Variants of a helical minibinder against a Mesorhizobium CdiI domain protein

The surface covered by the binder combined exposed hydrophobic side chains with acidic and small polar residues, spread over helices and loops. It belonged to the target, a CdiI immunity protein domain-containing protein from Mesorhizobium. All structures and effects on binding described here were computed rather than measured.

Target sequence: MSNRPDNQRRMDAVKRLVMLENGSPSVFIERLSEFEWEYNGDPYVLSRSDVSNILIRYLDGKLRAEELEEWADAIELREDIRYEDESESWISDVIFTLASSALNGPITQDLVEGFLKSLDKGLN

Starting binder, 69 residues: PTYEERREEEQAPVAEVQAQRRAILDREKADGENIKERKAEAKAYYVELMAPYQTAIAYYNTMIRLEQQ

Predicted complex (target, then binder):
Amino acid sequence: MSNRPDNQRRMDAVKRLVMLENGSPSVFIERLSEFEWEYNGDPYVLSRSDVSNILIRYLDGKLRAEELEEWADAIELREDIRYEDESESWISDVIFTLASSALNGPITQDLVEGFLKSLDKGLN
Amino acid sequence: PTYEERREEEQAPVAEVQAQRRAILDREKADGENIKERKAEAKAYYVELMAPYQTAIAYYNTMIRLEQQ
Repeated sequence: MSNRPDNQRRMDAVKRLVMLENGSPSVFIERLSEFEWEYNGDPYVLSRSDVSNILIRYLDGKLRAEELEEWADAIELREDIRYEDESESWISDVIFTLASSALNGPITQDLVEGFLKSLDKGLN
Repeated sequence: PTYEERREEEQAPVAEVQAQRRAILDREKADGENIKERKAEAKAYYVELMAPYQTAIAYYNTMIRLEQQ
């Protein structure tokens, strides 16, 4: 299952979305749209480092709030992404909150700083 | 009650709507649903359900700002 050529291409596209290197989320979302939603290979394991790196880029002014929302929305509830076990609840809370700011409140520096502070406390 | 107090009263139903959406989508994913369409449908439904609370909050924010002038 995980060794199909489409699965490898798909995992490469997922990694590019997660890392969000040299592009807006919409570029990487477009590339992922060529794959069907259903996935029966091994998922990408989204780590606390993957998430915290994106949050830090927002705080550094290198991502806009709408890009952070779009990134989280693209990740949320995907069958080809699983959250790292040790940080599952933290990752889930971050992704859920950021994915729908119309429902979950505006994305601000205070919100994102709060997530990073809670990560430091909750890593036990 | 003050406009600040009226705005605060809207926070509980806002949190309830947020929690309901999260719980429904988590259950549907766990049940093996194709969640892509359900996520879009739920967002539209919950934006509509949230609208009266958000309208009230926006009104109270305006009134609070006017009182500070």

Two binder helices supplied most of the starting interface. The binder's Q18, R21, Y46, V47 and M50 gathered around target L103, while its L25, K29, I35 and K39 lay against target L77. Salt bridges joined binder R22 to target D93, and binder K39 to target D73 and E76. Each variant added one mutation to the template, meaning the best design so far, and was compared with it.

After V47E, in the second helix, the binder was predicted to hold the target more loosely than the starting template did. Valine had rested against target L103, and the glutamate variant gave no reliable pose, so the cause could not be read from its contacts. The template stayed unchanged.

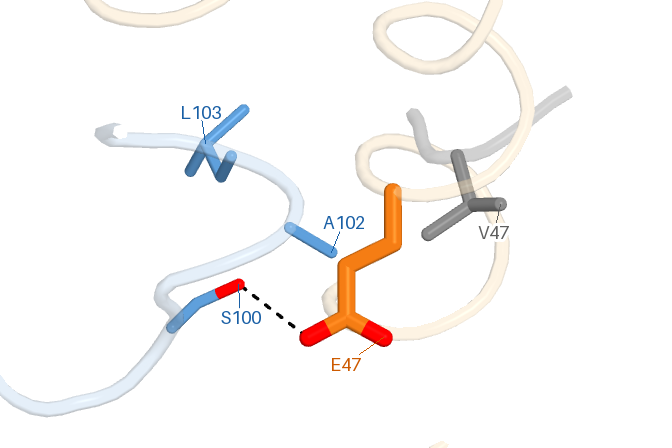
V47E near target S100, A102 and L103, with the old side chain in gray, the new one in orange and target residues in blue. The close-ups each come from a single predicted structure, whose polar contacts are dashed; the description keeps to bonds found in a majority of the models.

R21Y, in the first helix, was predicted to favor complex formation. Arginine had hydrogen-bonded to target S100 and touched L103. Tyrosine gave up that bond but lay against both F96 and L103, and binder L25 also reached target E76 and F96. An aromatic ring between two hydrophobic side chains plausibly outweighed the losses, which included the contacts of binder loop residue N34. This variant became the template.

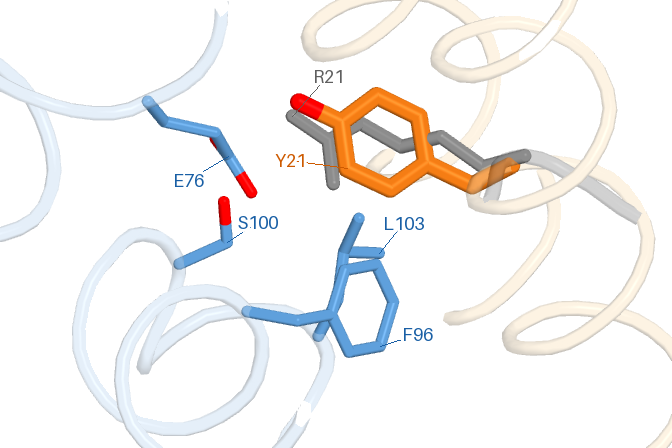
R21Y with target E76, F96, S100 and L103.

The R22P variant's affinity was estimated to be far lower than the template's. Arginine had hydrogen-bonded to target S92, paired with D93 and leaned on F96, whereas with proline the binder could not be placed with confidence. Proline lacks a backbone amide hydrogen and may have distorted the first helix. R22 was retained.

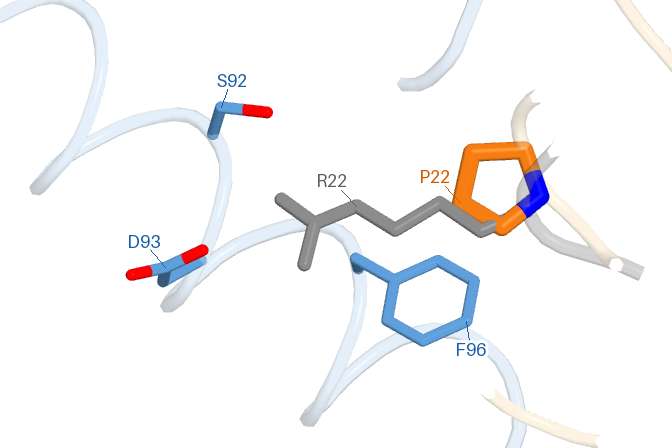
R22P laid onto the template's pose, with target S92, D93 and F96.

Next to the template, the L25D variant was modelled to bind worse. From the first helix, leucine had covered target E76, L77 and F96. Aspartate made no lasting contact, and binder R22 lost its hydrogen bonds to target S92. A short, charged side chain probably suited this greasy patch with its acidic edge poorly, and leucine stayed.

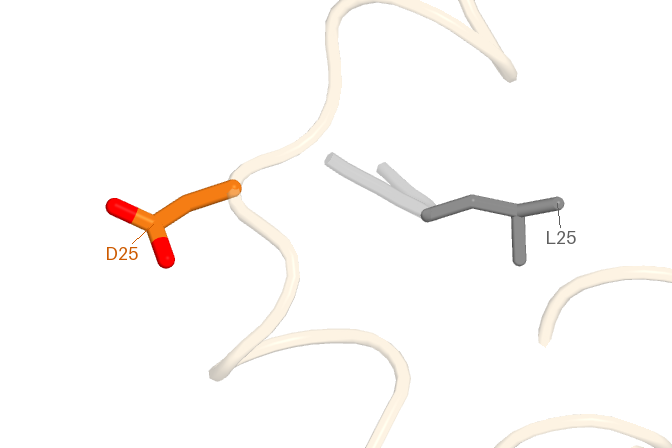
L25D, with the old binder laid onto the new pose.

For Y46M, in the second helix, the computed binding was about unaltered. Methionine lay against target L103 as tyrosine had, suggesting that this contact did not require an aromatic ring. The mutation was not carried forward.

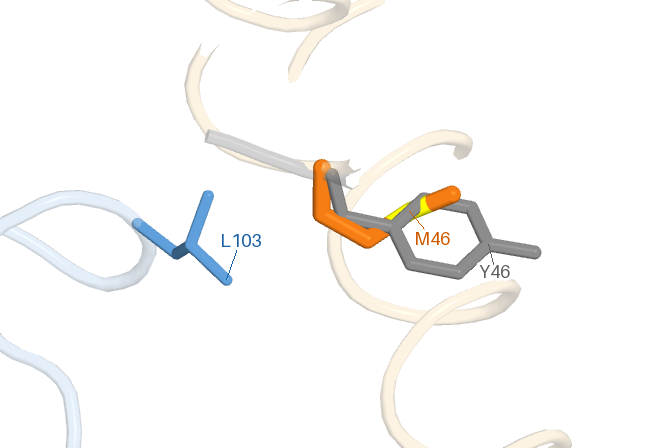
Y46M beside target L103.

When V47E was made on the template containing Y21, the predicted change in binding was an increase. Glutamate kept valine's contact with target L103, added A102 and hydrogen-bonded to S100, while binder Q18 gained a hydrogen bond to target N104. This variant became the template. Only R21Y distinguished it from the earlier V47E variant, so the mutation's effect depended on its surroundings. One possibility is that removing the arginine had freed target S100 for a new partner.

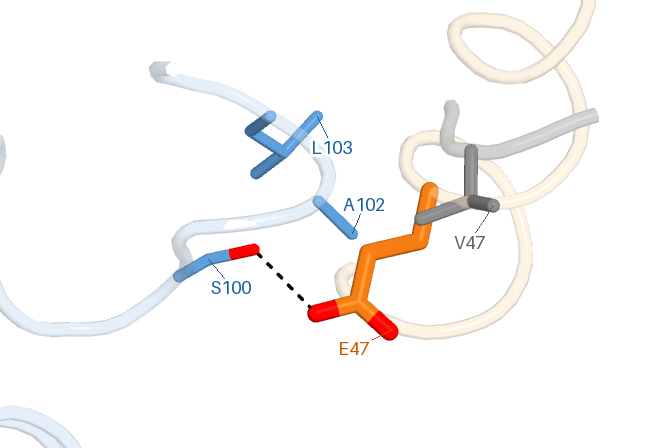
V47E with target S100, A102 and L103.

After L25H, the binder was expected to grip the target far more loosely than the template did. Histidine kept leucine's contacts with target E76, L77 and F96 and even added a hydrogen bond to E76, but binder Q18, R22 and E47 lost hydrogen bonds elsewhere as others formed. The contacts did not explain the size of the drop, though a polar group may again have been costly on this hydrophobic patch. Leucine was kept.

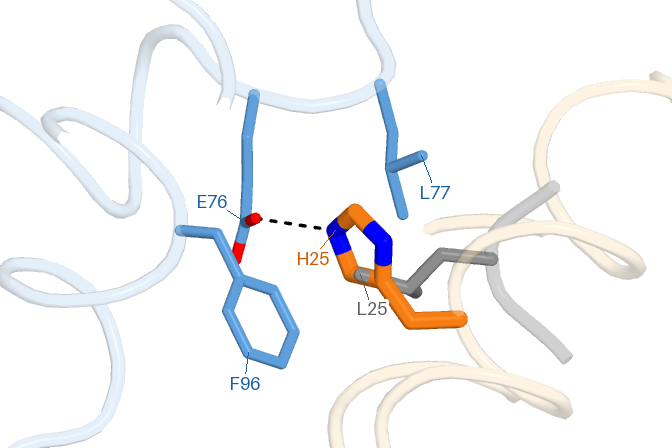
L25H with target E76, L77 and F96.

K43G, in the second helix, was predicted to strongly disfavor complex formation. In the template, lysine formed a salt bridge with target D73, hydrogen-bonded to the backbone of A99 and lay along S100. Glycine only grazed target L103, and binder E47 lost its bond to S100. The missing side chain and glycine's tendency to loosen helices could both have contributed. K43 remained.

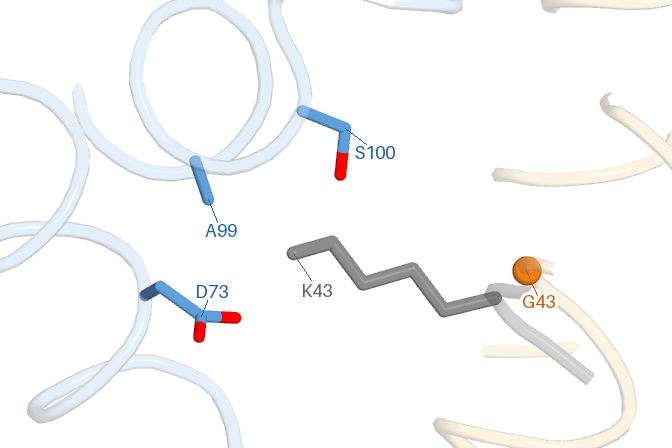
K43G with target D73, A99 and S100.

The E28I variant's affinity was estimated to be higher than the template's. At this first-helix position, glutamate had scarcely reached target L77, whereas isoleucine settled against it, with no contact changes elsewhere. The gain probably came from covering more of that leucine, and perhaps from removing a negative charge near an acidic target loop. This variant became the template.

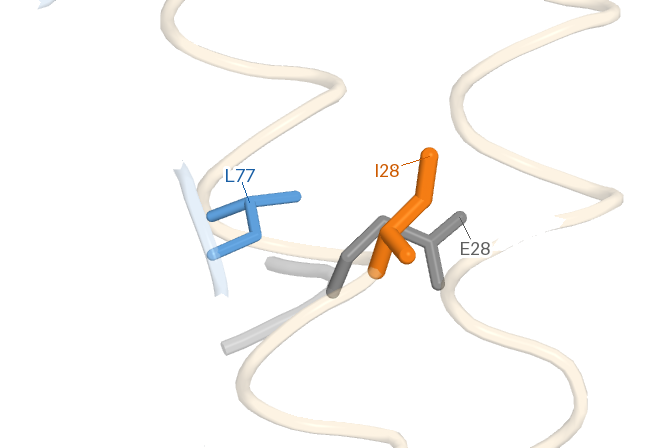
E28I beside target L77.

Compared with that template, the E47Y variant was modelled to bind worse. Tyrosine still lay against target A102 and L103 but lacked glutamate's hydrogen bond to S100. Binder Y21 took up a bond to S100, while binder Q18 lost its bond to target N104. Bulk apparently could not replace glutamate's polar contact in this setting, so E47 stayed.

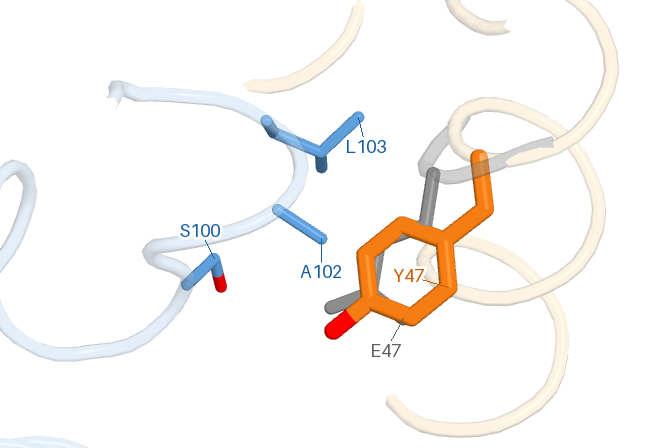
E47Y with target S100, A102 and L103.

For Y46W, the calculation gave essentially unchanged binding. In this template tyrosine only brushed target L103, and the larger tryptophan did no more, which suggested a position at the rim of the interface. Tyrosine was kept.

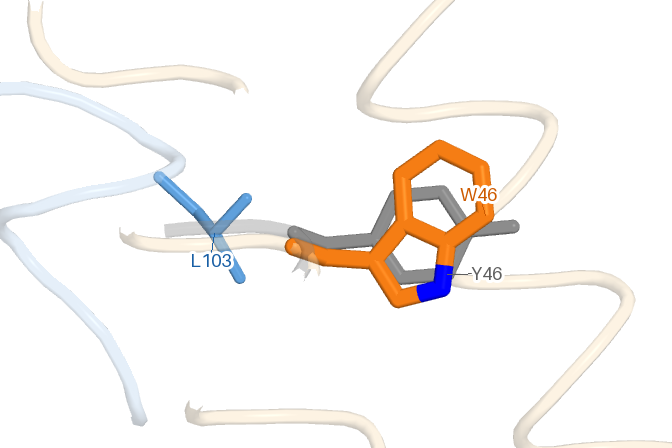
Y46W beside target L103.

With K39R, in the second helix, the predicted change in binding was negligible. Arginine reproduced lysine's salt bridges to target D73 and E76, its hydrogen bond to the D73 backbone and its packing against E76 and L77, although binder K29 slipped off L77. Either long, positive side chain seemed to suit this acidic spot, and the template kept lysine.

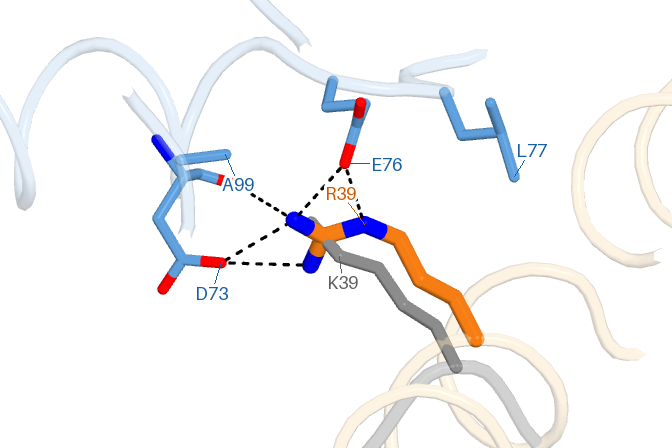
K39R with target D73, E76, L77 and A99.

After R22Y, the binder was predicted to hold the target about as tightly as the template did. Tyrosine preserved the hydrogen bond to target S92 and the contact with F96 but gave up the salt bridge to D93. That charge pair therefore appeared dispensable, and its loss alone was unlikely to explain the proline result. The template was left as it was.

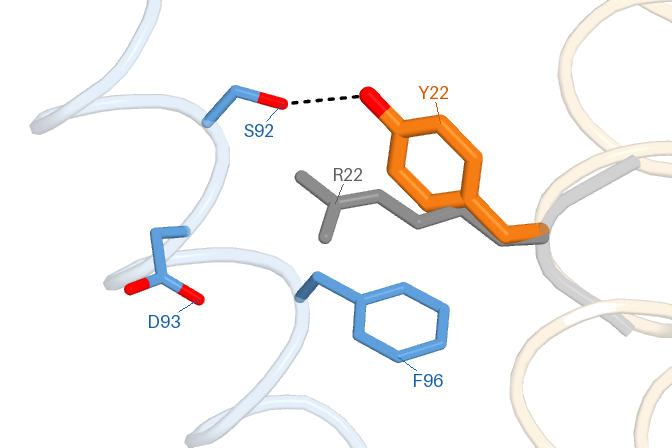
R22Y with target S92, D93 and F96.

I35V, at the start of the second helix, was expected to leave complex formation largely unaffected. Valine, one carbon smaller, still met target W37 and L77 but no longer reached E79. The two hydrophobic contacts were presumably the ones that mattered. Isoleucine stayed.

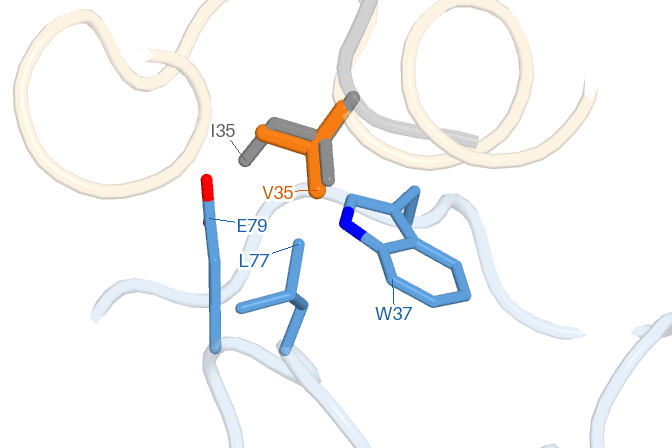
I35V with target W37, L77 and E79.

The E47D variant's affinity was estimated to be lower than the template's. Aspartate carried the same charge as glutamate but made no hydrogen bond to target S100 and only skimmed A102 and L103. Being one methylene shorter, it probably lacked the reach, and glutamate was retained.

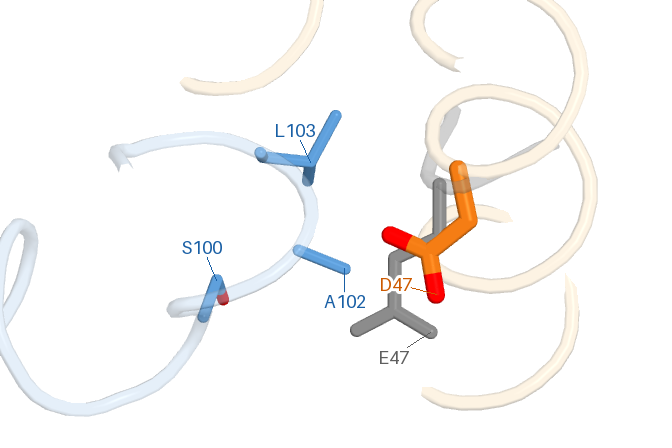
E47D with target S100, A102 and L103.

Next to the template, the Y45F variant was modelled to bind about equally well. Neither ring at this second-helix position made a persistent contact with the target, so removing the hydroxyl had little to disturb. The mutation was not adopted.

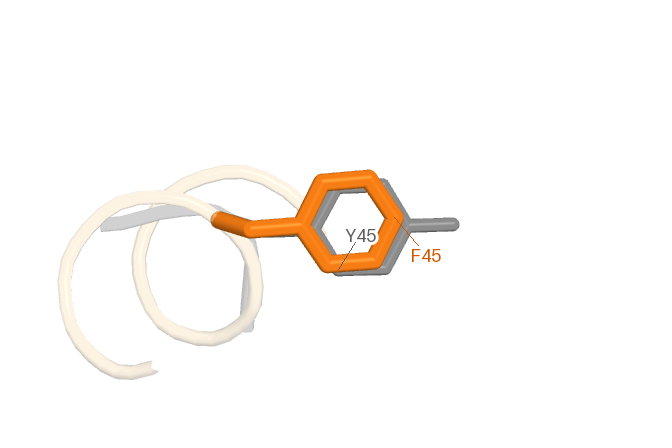
The old and new side chains of Y45F.

The best design overall was the E28I variant, which also carried R21Y and V47E. It was predicted to bind far better than the starting design, and its interface was modelled with confidence.

Final binder: PTYEERREEEQAPVAEVQAQYRAILDRIKADGENIKERKAEAKAYYEELMAPYQTAIAYYNTMIRLEQQ

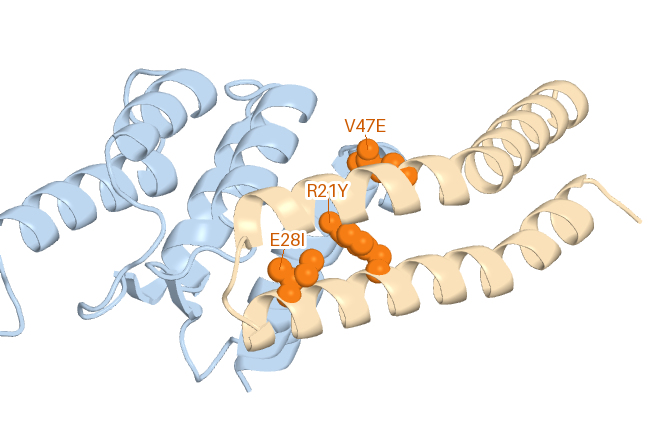
The final complex, with the target in pale blue, the binder in pale orange and the side chains that differ from the start as orange spheres.

Overall, the predictions favored a binder that covered the target's L77, F96 and L103 with hydrophobic or aromatic side chains: tyrosine at binder position 21, leucine at 25 and isoleucine at 28. Isoleucine or valine at 35 served against target W37 and L77. Facing the target's acidic D73 and E76, they favored long, positive side chains, with lysine or arginine at 39 and lysine at 43. With Y21 in place, binder position 47 did best as glutamate, long enough to reach target S100. Position 22 accepted arginine or tyrosine, each spanning target S92 and F96, and positions 45 and 46 tolerated the replacements tried. Binder Q18, K29, K36, M50 and Q54 also made contacts but were never varied.

The predictions argued against aspartate or histidine at 25, proline at 22, glycine at 43, and aspartate or tyrosine at 47, as well as glutamate at 47 while arginine still occupied 21.